Student: The binder covers a patch of strands, loops and helices on a PPOX class F420-dependent enzyme. What does that surface want from this 68-residue minibinder?

The target is: MPTPPLPPDAVELLRRPNPAVMATLRADGAPASAATWYLWQDDGRVLLNLDATRVRLGHLRRDPRVSLTVLDAESWYTHLTLVGRVVELREDHGLADIDRLSRHYGGQPYADRTSPRWSAVVEVERWHGWGEQRA

The starting binder is: HLTPAEREREILYRQMKAVFRMILIIAGGDRKEVLAQIEEFLADNGQENYREILMELYEKYFAENPNN

A model of the two together, with the target as the first chain:
Amino acid sequence: MPTPPLPPDAVELLRRPNPAVMATLRADGAPASAATWYLWQDDGRVLLNLDATRVRLGHLRRDPRVSLTVLDAESWYTHLTLVGRVVELREDHGLADIDRLSRHYGGQPYADRTSPRWSAVVEVERWHGWGEQRA
Amino acid sequence: HLTPAEREREILYRQMKAVFRMILIIAGGDRKEVLAQIEEFLADNGQENYREILMELYEKYFAENPNN
């Protein structure tokens, strides 16, 4: 699997509000998968944001390894996998990070203003992609 | 031809179709696991109108694939 930097075509896919699956590791080493929003950032890191009650936060606190598979919402054959690790876990005070994600995906701030949330910043170590538009 | 509201709904619907497709992949097409994954997604990334669209897609998919 290639290492960063990602080529412009891959970055273009990541900048669109596509759905993603994140995979984390349980305490027994088994994988856990969940659909999620993500935000590709200009520094090449990925922002994730989770409700404070998510079991996946416990996974990331124990083992920072994560993968993210992004599907192009407009093409069934195009996907991109990012493999990396969380380099920062922080409480999303004021909900600024979930608001960035919510505006990106839906054009509006996040509706739930009371539930606590946490951000995870992912540093990408490897990637691979597949898609007719990339070939 | 589309009003701003109609275009927003169309964009939202395409996004939720992609989310539903990924949930189907995660769940292996199992009806019970699809529902569990929808609820988990909504708890993390939900907006009020997401549930309605995802449940519509759920009902349509399993009506067309009754063996799952």
């Amino acid at each position: 699997m290639p290492t960063p930097p990602l080529p412009p075509d891959a970055v273009e896919l990541l900048r669109r509000p596509n759905p993603a699956v994140m995979a984390t590791l349980r305490a027994d080493g088994a994988p856990a998968s969940a659909a999620t929003w993500y935000l590709w950032q200009d520094d090449g890191r990925v922002l994730l944001n989770l409700d404070a009650t998510r079991v996946r936060l416990g996974h990331l606190r124990r083992d920072p390894r994560v993968s993210l598979t992004v599907l192009d919402a407009e093409s069934w054959y195009t996907h991109l996998t990012l493999v990396g690790r969380v380099v920062e876990l922080r409480e999303d005070h004021g909900l600024a990070d979930i608001d960035r994600l919510s505006r990106h995906y839906g054009g509006q701030p996040y509706a739930d203003r009371t539930s606590p949330r946490w951000s995870a910043v992912v540093e990408v170590e490897r990637w691979h992609g597949w898609g007719e538009q990339r070939a | 031809h589309l009003t701003p509201a109609e275009r927003e709904r169309e964009i939202l619907y395409r996004q939720m179709k992609a989310v539903f497709r990924m949930i189907l992949i995660i769940a292996g097409g199992d009806r019970k696991e699809v529902l569990a994954q929808i609820e988990e997604f909504l708890a993390d990334n939900g907006q009020e109108n997401y549930r309605e669209i995802l449940m519509e897609l759920y009902e349509k998919y399993f009506a067309e694939n009754p063996n799952n």

Tutor: The surface mixes nonpolar side chains with arginines. The binder's first helix lies over target P19, V21 and L71, and its second reaches target W37, R54 and R56. All structures and binding effects here are computed, not measured. Each variant is compared with the baseline, the best design so far.

Student: What do the binder substitutions I26D and N45P do?

Tutor: Predicted binding is reduced. Binder I26 ordinarily rests on target V21, S33 and A34, while N45 hydrogen-bonds to the backbone of target W37. The variant has no reliable pose, so we can only infer that a charge suits the first site poorly, or that proline disturbs the second helix.

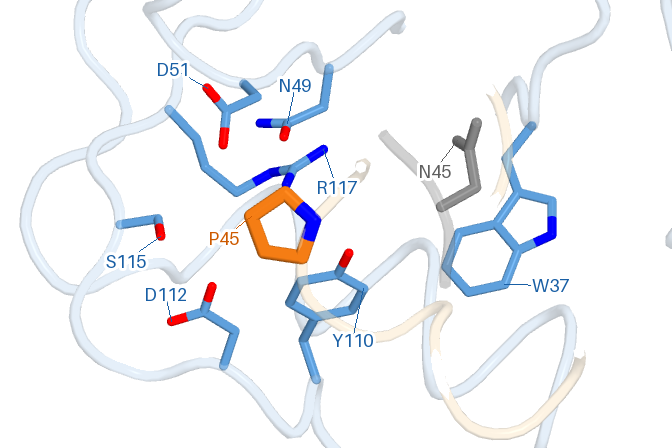
N45P laid onto the starting pose near target W37, N49 and Y110, with the old side chain gray, the new one orange and target residues blue. The close-ups each come from a single predicted structure, whose polar contacts are dashed; a bond that most other predictions lack is treated as absent in the text.

Student: And V19F, in the first helix?

Tutor: It is predicted to bind far better and becomes the baseline. Valine only grazes target P19, whereas phenylalanine packs against target P19, A35, T36, W37 and Y105. The ring probably fills space that valine leaves empty. Binder I23 and F41 also gain packing, on target A35 and W37 respectively.

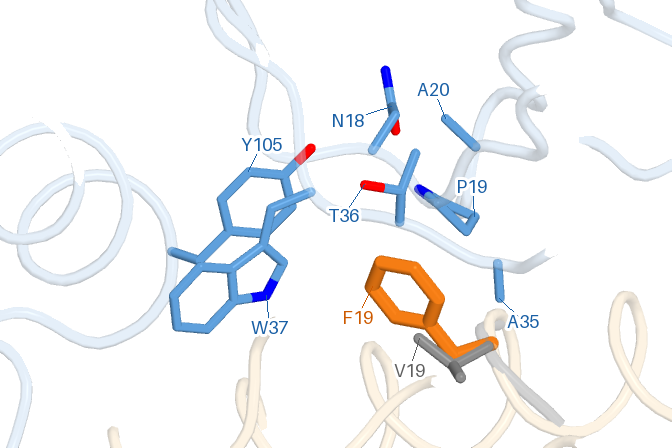
V19F among target P19, A35, T36, W37 and Y105.

Student: What about R14Q with E40Y?

Tutor: The pair is computed to be unfavorable. Binder R14 loses its salt bridge to target E74, and position 40 trades bridges to target R54 and R56 for packing on A34 and R56. Lost charge pairing at either site could be responsible.

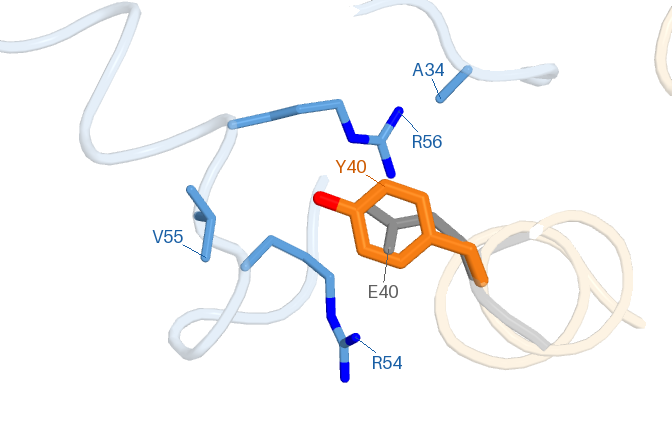
E40Y beside target A34, R54 and R56.

Student: How do F19Q and M22L fare?

Tutor: Predicted affinity is far lower. Leucine keeps methionine's partners, target P19, A20, V21 and L71. Glutamine touches target P19 and hydrogen-bonds to W37 but lacks the ring's broad packing, which makes it the likelier cause.

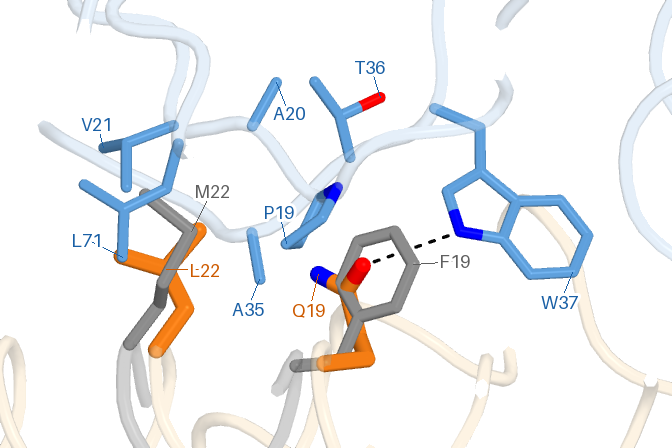
F19Q and M22L with target P19, V21, W37 and L71.

Student: In the second helix, what comes of E40D with F41S?

Tutor: Together they are predicted to be severely damaging. In the baseline, binder E40 pairs with target R54 and R56, and F41 covers target A35, T36 and W37. No dependable pose emerges, though shorter reach and lost nonpolar surface are plausible costs.

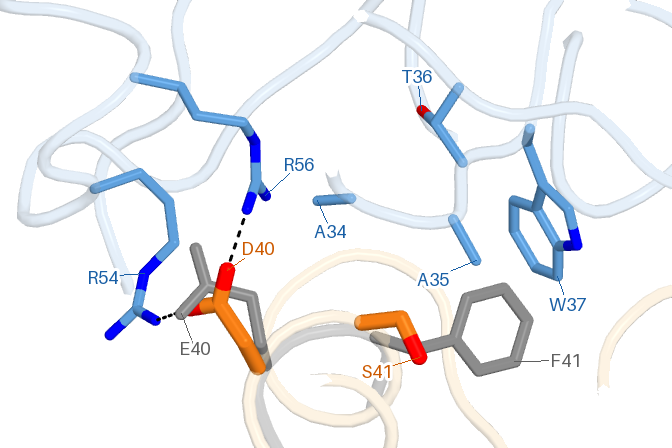
E40D and F41S near target A35, W37, R54 and R56.

Student: And A43V with Y50E?

Tutor: This variant is predicted to bind far worse. Binder A43 sits just short of target D51 and R54, while Y50, in the third helix, leans on target W37. Crowding by valine or loss of the aromatic contact might matter, but the new pose is too uncertain to tell.

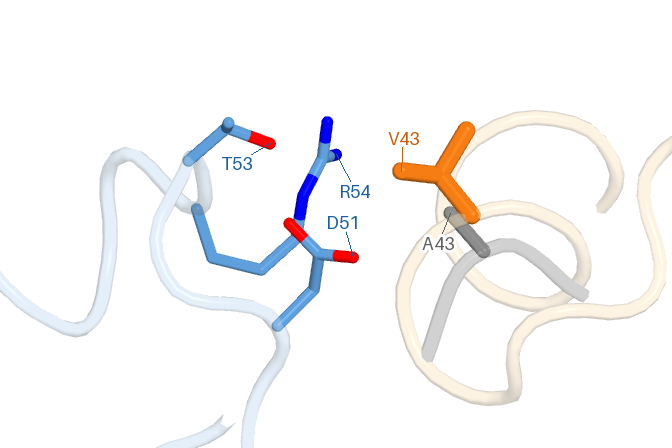
A43V near target D51, T53 and R54.

Student: What does I23V do?

Tutor: Predicted affinity is lower. Isoleucine packs against target A35, which valine, one carbon smaller, hardly reaches. Binder I26 also loses target S33, suggesting that this stretch depends on a close fit.

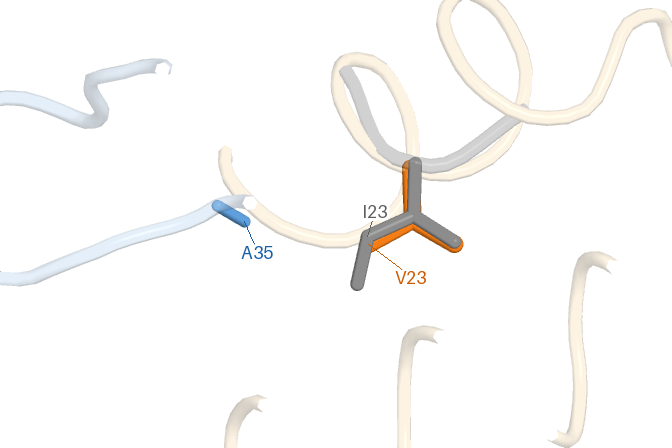
I23V beside target A35.

Student: What happens with F19Q and M22G?

Tutor: Predicted binding is greatly reduced. Glutamine retains only target P19, and glycine scarcely meets target V21 and L71. Both sites shed packing, and glycine may also loosen the helix.

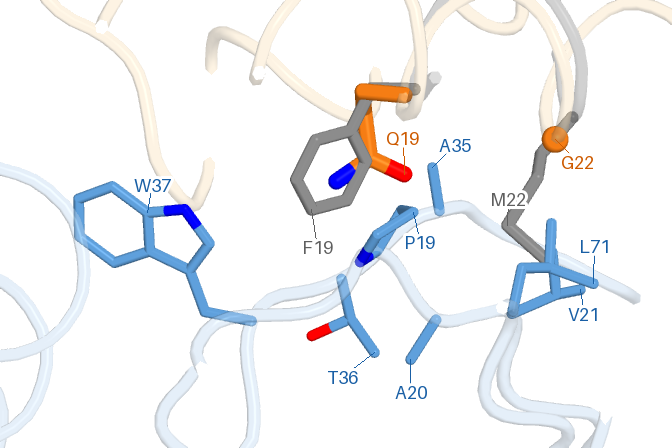
F19Q and M22G with target P19, V21, W37 and L71.

Student: How about M22Y with A43I?

Tutor: That combination is computed to be unfavorable. Tyrosine keeps methionine's partners and adds a hydrogen bond to the backbone of target L71, while isoleucine packs against target D51 and R54. However, binder E40 loses its bridge to target R56, and F41 loses target W37. The added bulk may shift the second helix.

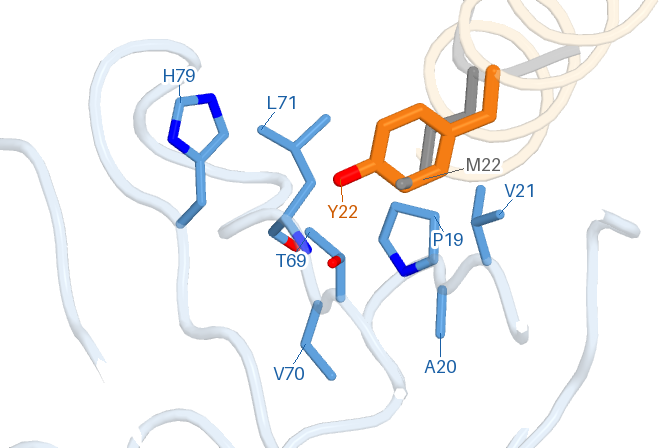
M22Y among target P19, A20, V21 and L71.

Student: And M22A with N45F?

Tutor: Predicted affinity is far higher, and both enter the baseline. Alanine gives up most of methionine's packing. Phenylalanine forfeits the hydrogen bond to target W37, but still lies against T36 and W37 and now reaches I98. Binder I25 also gains target L71. The ring may bury more nonpolar surface while alanine lets the first helix settle, but their contributions cannot be separated.

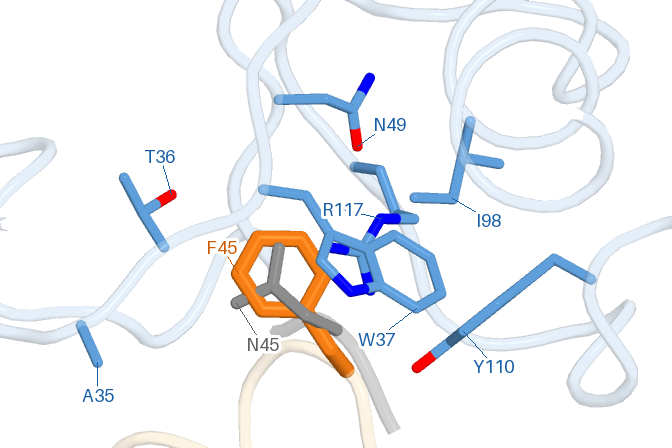
N45F among target T36, W37 and I98.

Student: From there, what do A22F and I26Y do?

Tutor: They are predicted to be highly damaging. Phenylalanine reaches target P19, A20, V21, T69 and L71. Tyrosine hydrogen-bonds to the backbone of target S33 but abandons A34 and A35. The contacts do not readily explain so large a drop, though two rings a helical turn apart may fit awkwardly.

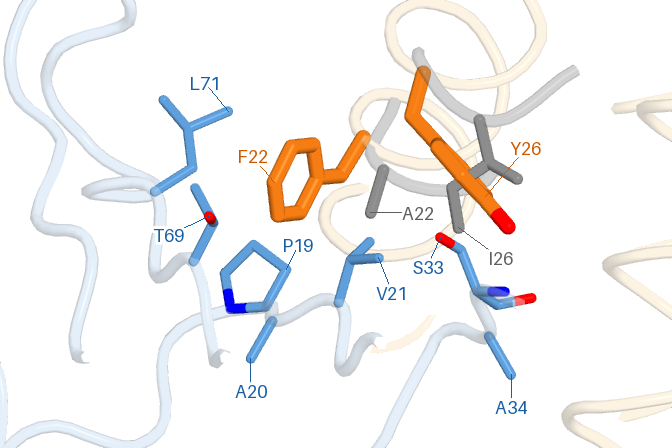
A22F and I26Y with target P19, V21, S33 and L71.

Student: What about E8Q and L12D, early in the first helix?

Tutor: Predicted binding is improved, so both are carried forward. Neither original residue has a steady target contact, and neither does the new aspartate. Binder Q8, however, hydrogen-bonds to target Q108 and the backbone of G106, and binder I11 gains packing on that glycine. The pair appears to extend the interface.

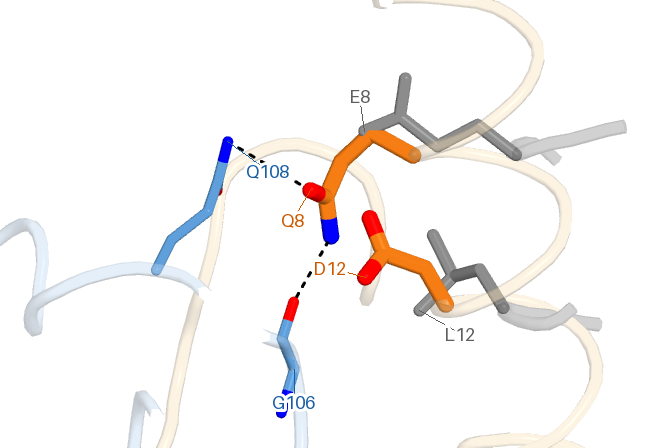
E8Q and L12D with target G106 and Q108.

Student: How does I26A with G46P compare?

Tutor: It is predicted to bind worse. Alanine keeps target S33 and A34 but loses V21 and A35. In the binder's loop, proline replaces glycine's backbone hydrogen bond to target Y110 with packing. Either loss could contribute.

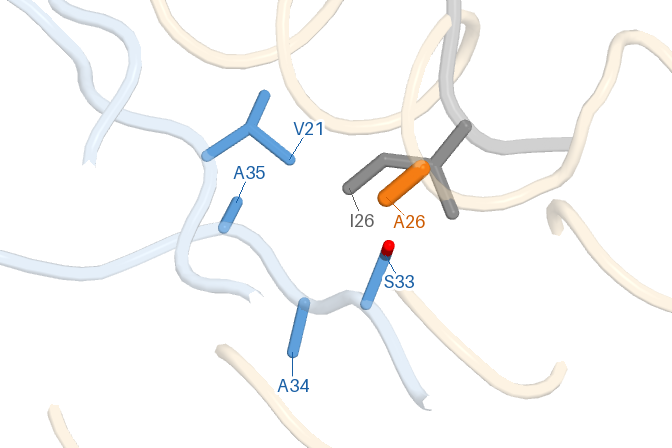
I26A beside target V21, S33, A34 and A35.

Student: And Q15W?

Tutor: The substitution is computed to be unfavorable. Glutamine hydrogen-bonds to the backbone of target P17 and rests on Y105. Tryptophan instead lies against target P17 and A73, apparently a poor exchange.

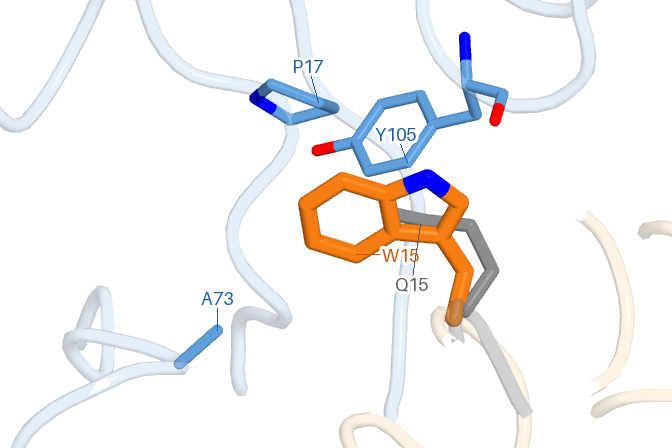
Q15W near target P17, A73 and Y105.

Student: What does I11N change?

Tutor: Predicted binding is essentially unchanged, and the baseline keeps isoleucine. Packing on target G106 gives way to a hydrogen bond with the backbone of Y105, perhaps an even trade.

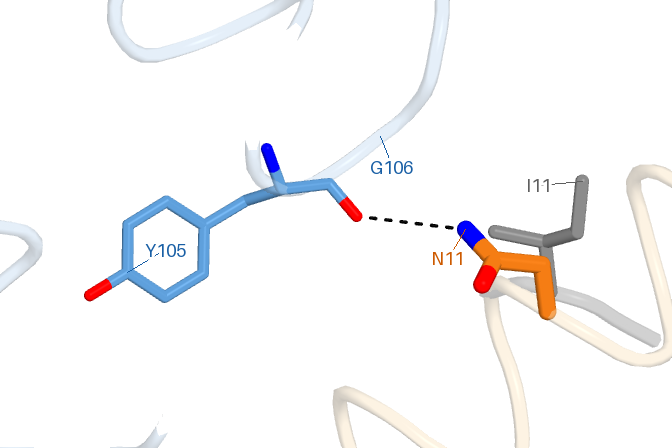
I11N beside target Y105 and G106.

Student: What about A18W?

Tutor: It is predicted to be tolerated, with no clear gain, so alanine stays. Tryptophan keeps target P19 and adds A73, while binder Q15 loses its hydrogen bond to target P17. There seems to be room for bulk but little reward.

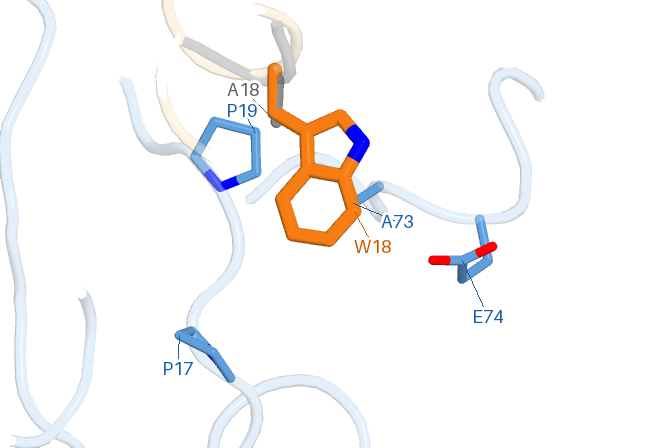
A18W near target P17, P19 and A73.

Student: And R21K?

Tutor: Predicted affinity is about the same, and arginine remains. Both side chains lie against target W76, so either long, positively charged residue appears to serve.

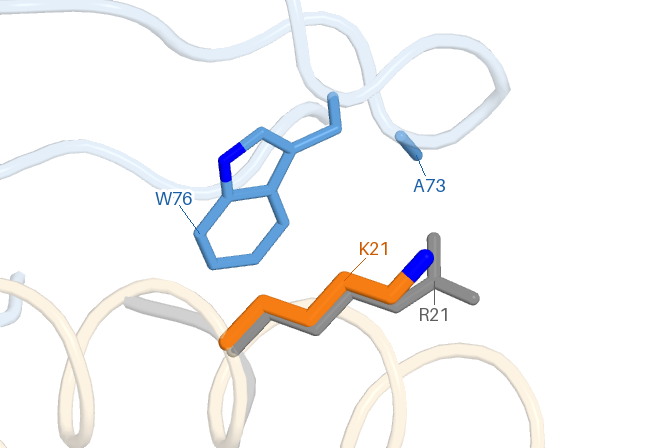
R21K beside target A73 and W76.

Student: How do F19I and F45H fare together?

Tutor: Predicted binding is roughly unchanged, leaving the baseline as it is. Isoleucine holds only target A35 and W37. Histidine loses target I98 but stays on W37 and hydrogen-bonds to T36. Binder M16 gains packing on target W37, which may compensate. Neither site seems to demand phenylalanine specifically.

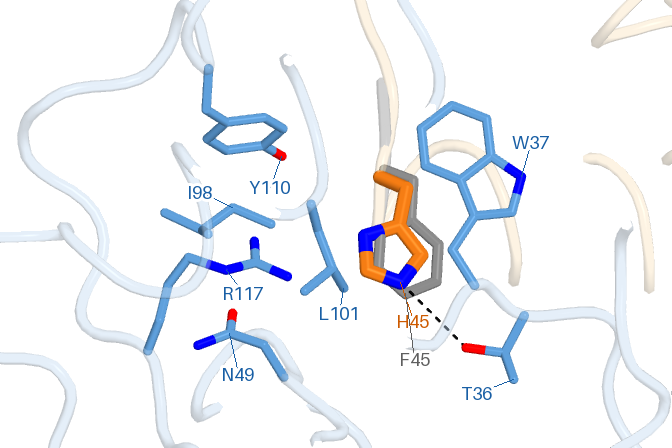
F45H among target T36, W37 and I98.

Student: Which design is best overall?

Tutor: The one carrying E8Q, L12D, V19F, M22A and N45F. It is predicted to bind far better than the start, with a confidently modelled interface.

Its sequence is: HLTPAERQREIDYRQMKAFFRAILIIAGGDRKEVLAQIEEFLADFGQENYREILMELYEKYFAENPNN

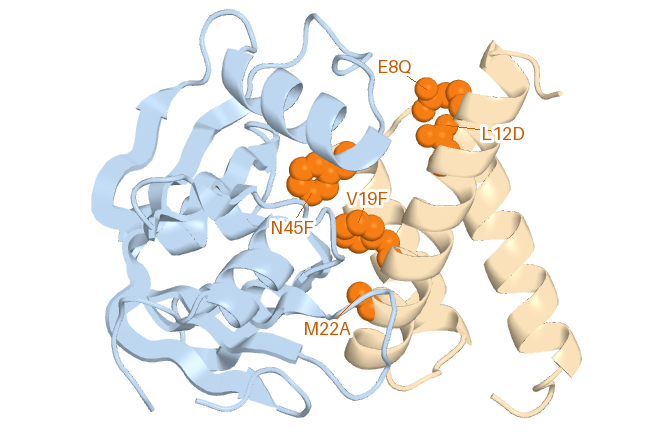
The final complex, with the target pale blue, the binder pale orange and side chains that differ from the start as orange spheres.

Student: So what does this target want from a binder?

Tutor: The predictions favor nonpolar packing around target P19, A35, T36 and W37, supplied by binder F19, F41, F45 and Y50. The clearest single gain is phenylalanine over valine at 19, although isoleucine there with histidine at 45 does about as well as two phenylalanines. They also favor isoleucine at binder 23 and, on evidence from paired substitutions, isoleucine at 26 and alanine at 22 alongside F45.

Around that core, the favored design uses glutamines at 8 and 15 to hydrogen-bond to the target backbone, and acids at 40 and 44 to meet target R54, R56 and R117. The predictions argue against shortening binder 23 or putting tryptophan at 15. With less certainty about individual blame, they also disfavor glutamine at 19, aromatic rings at 22, proline at 45 or 46, and giving up the salt bridges or the rings at 41 and 50.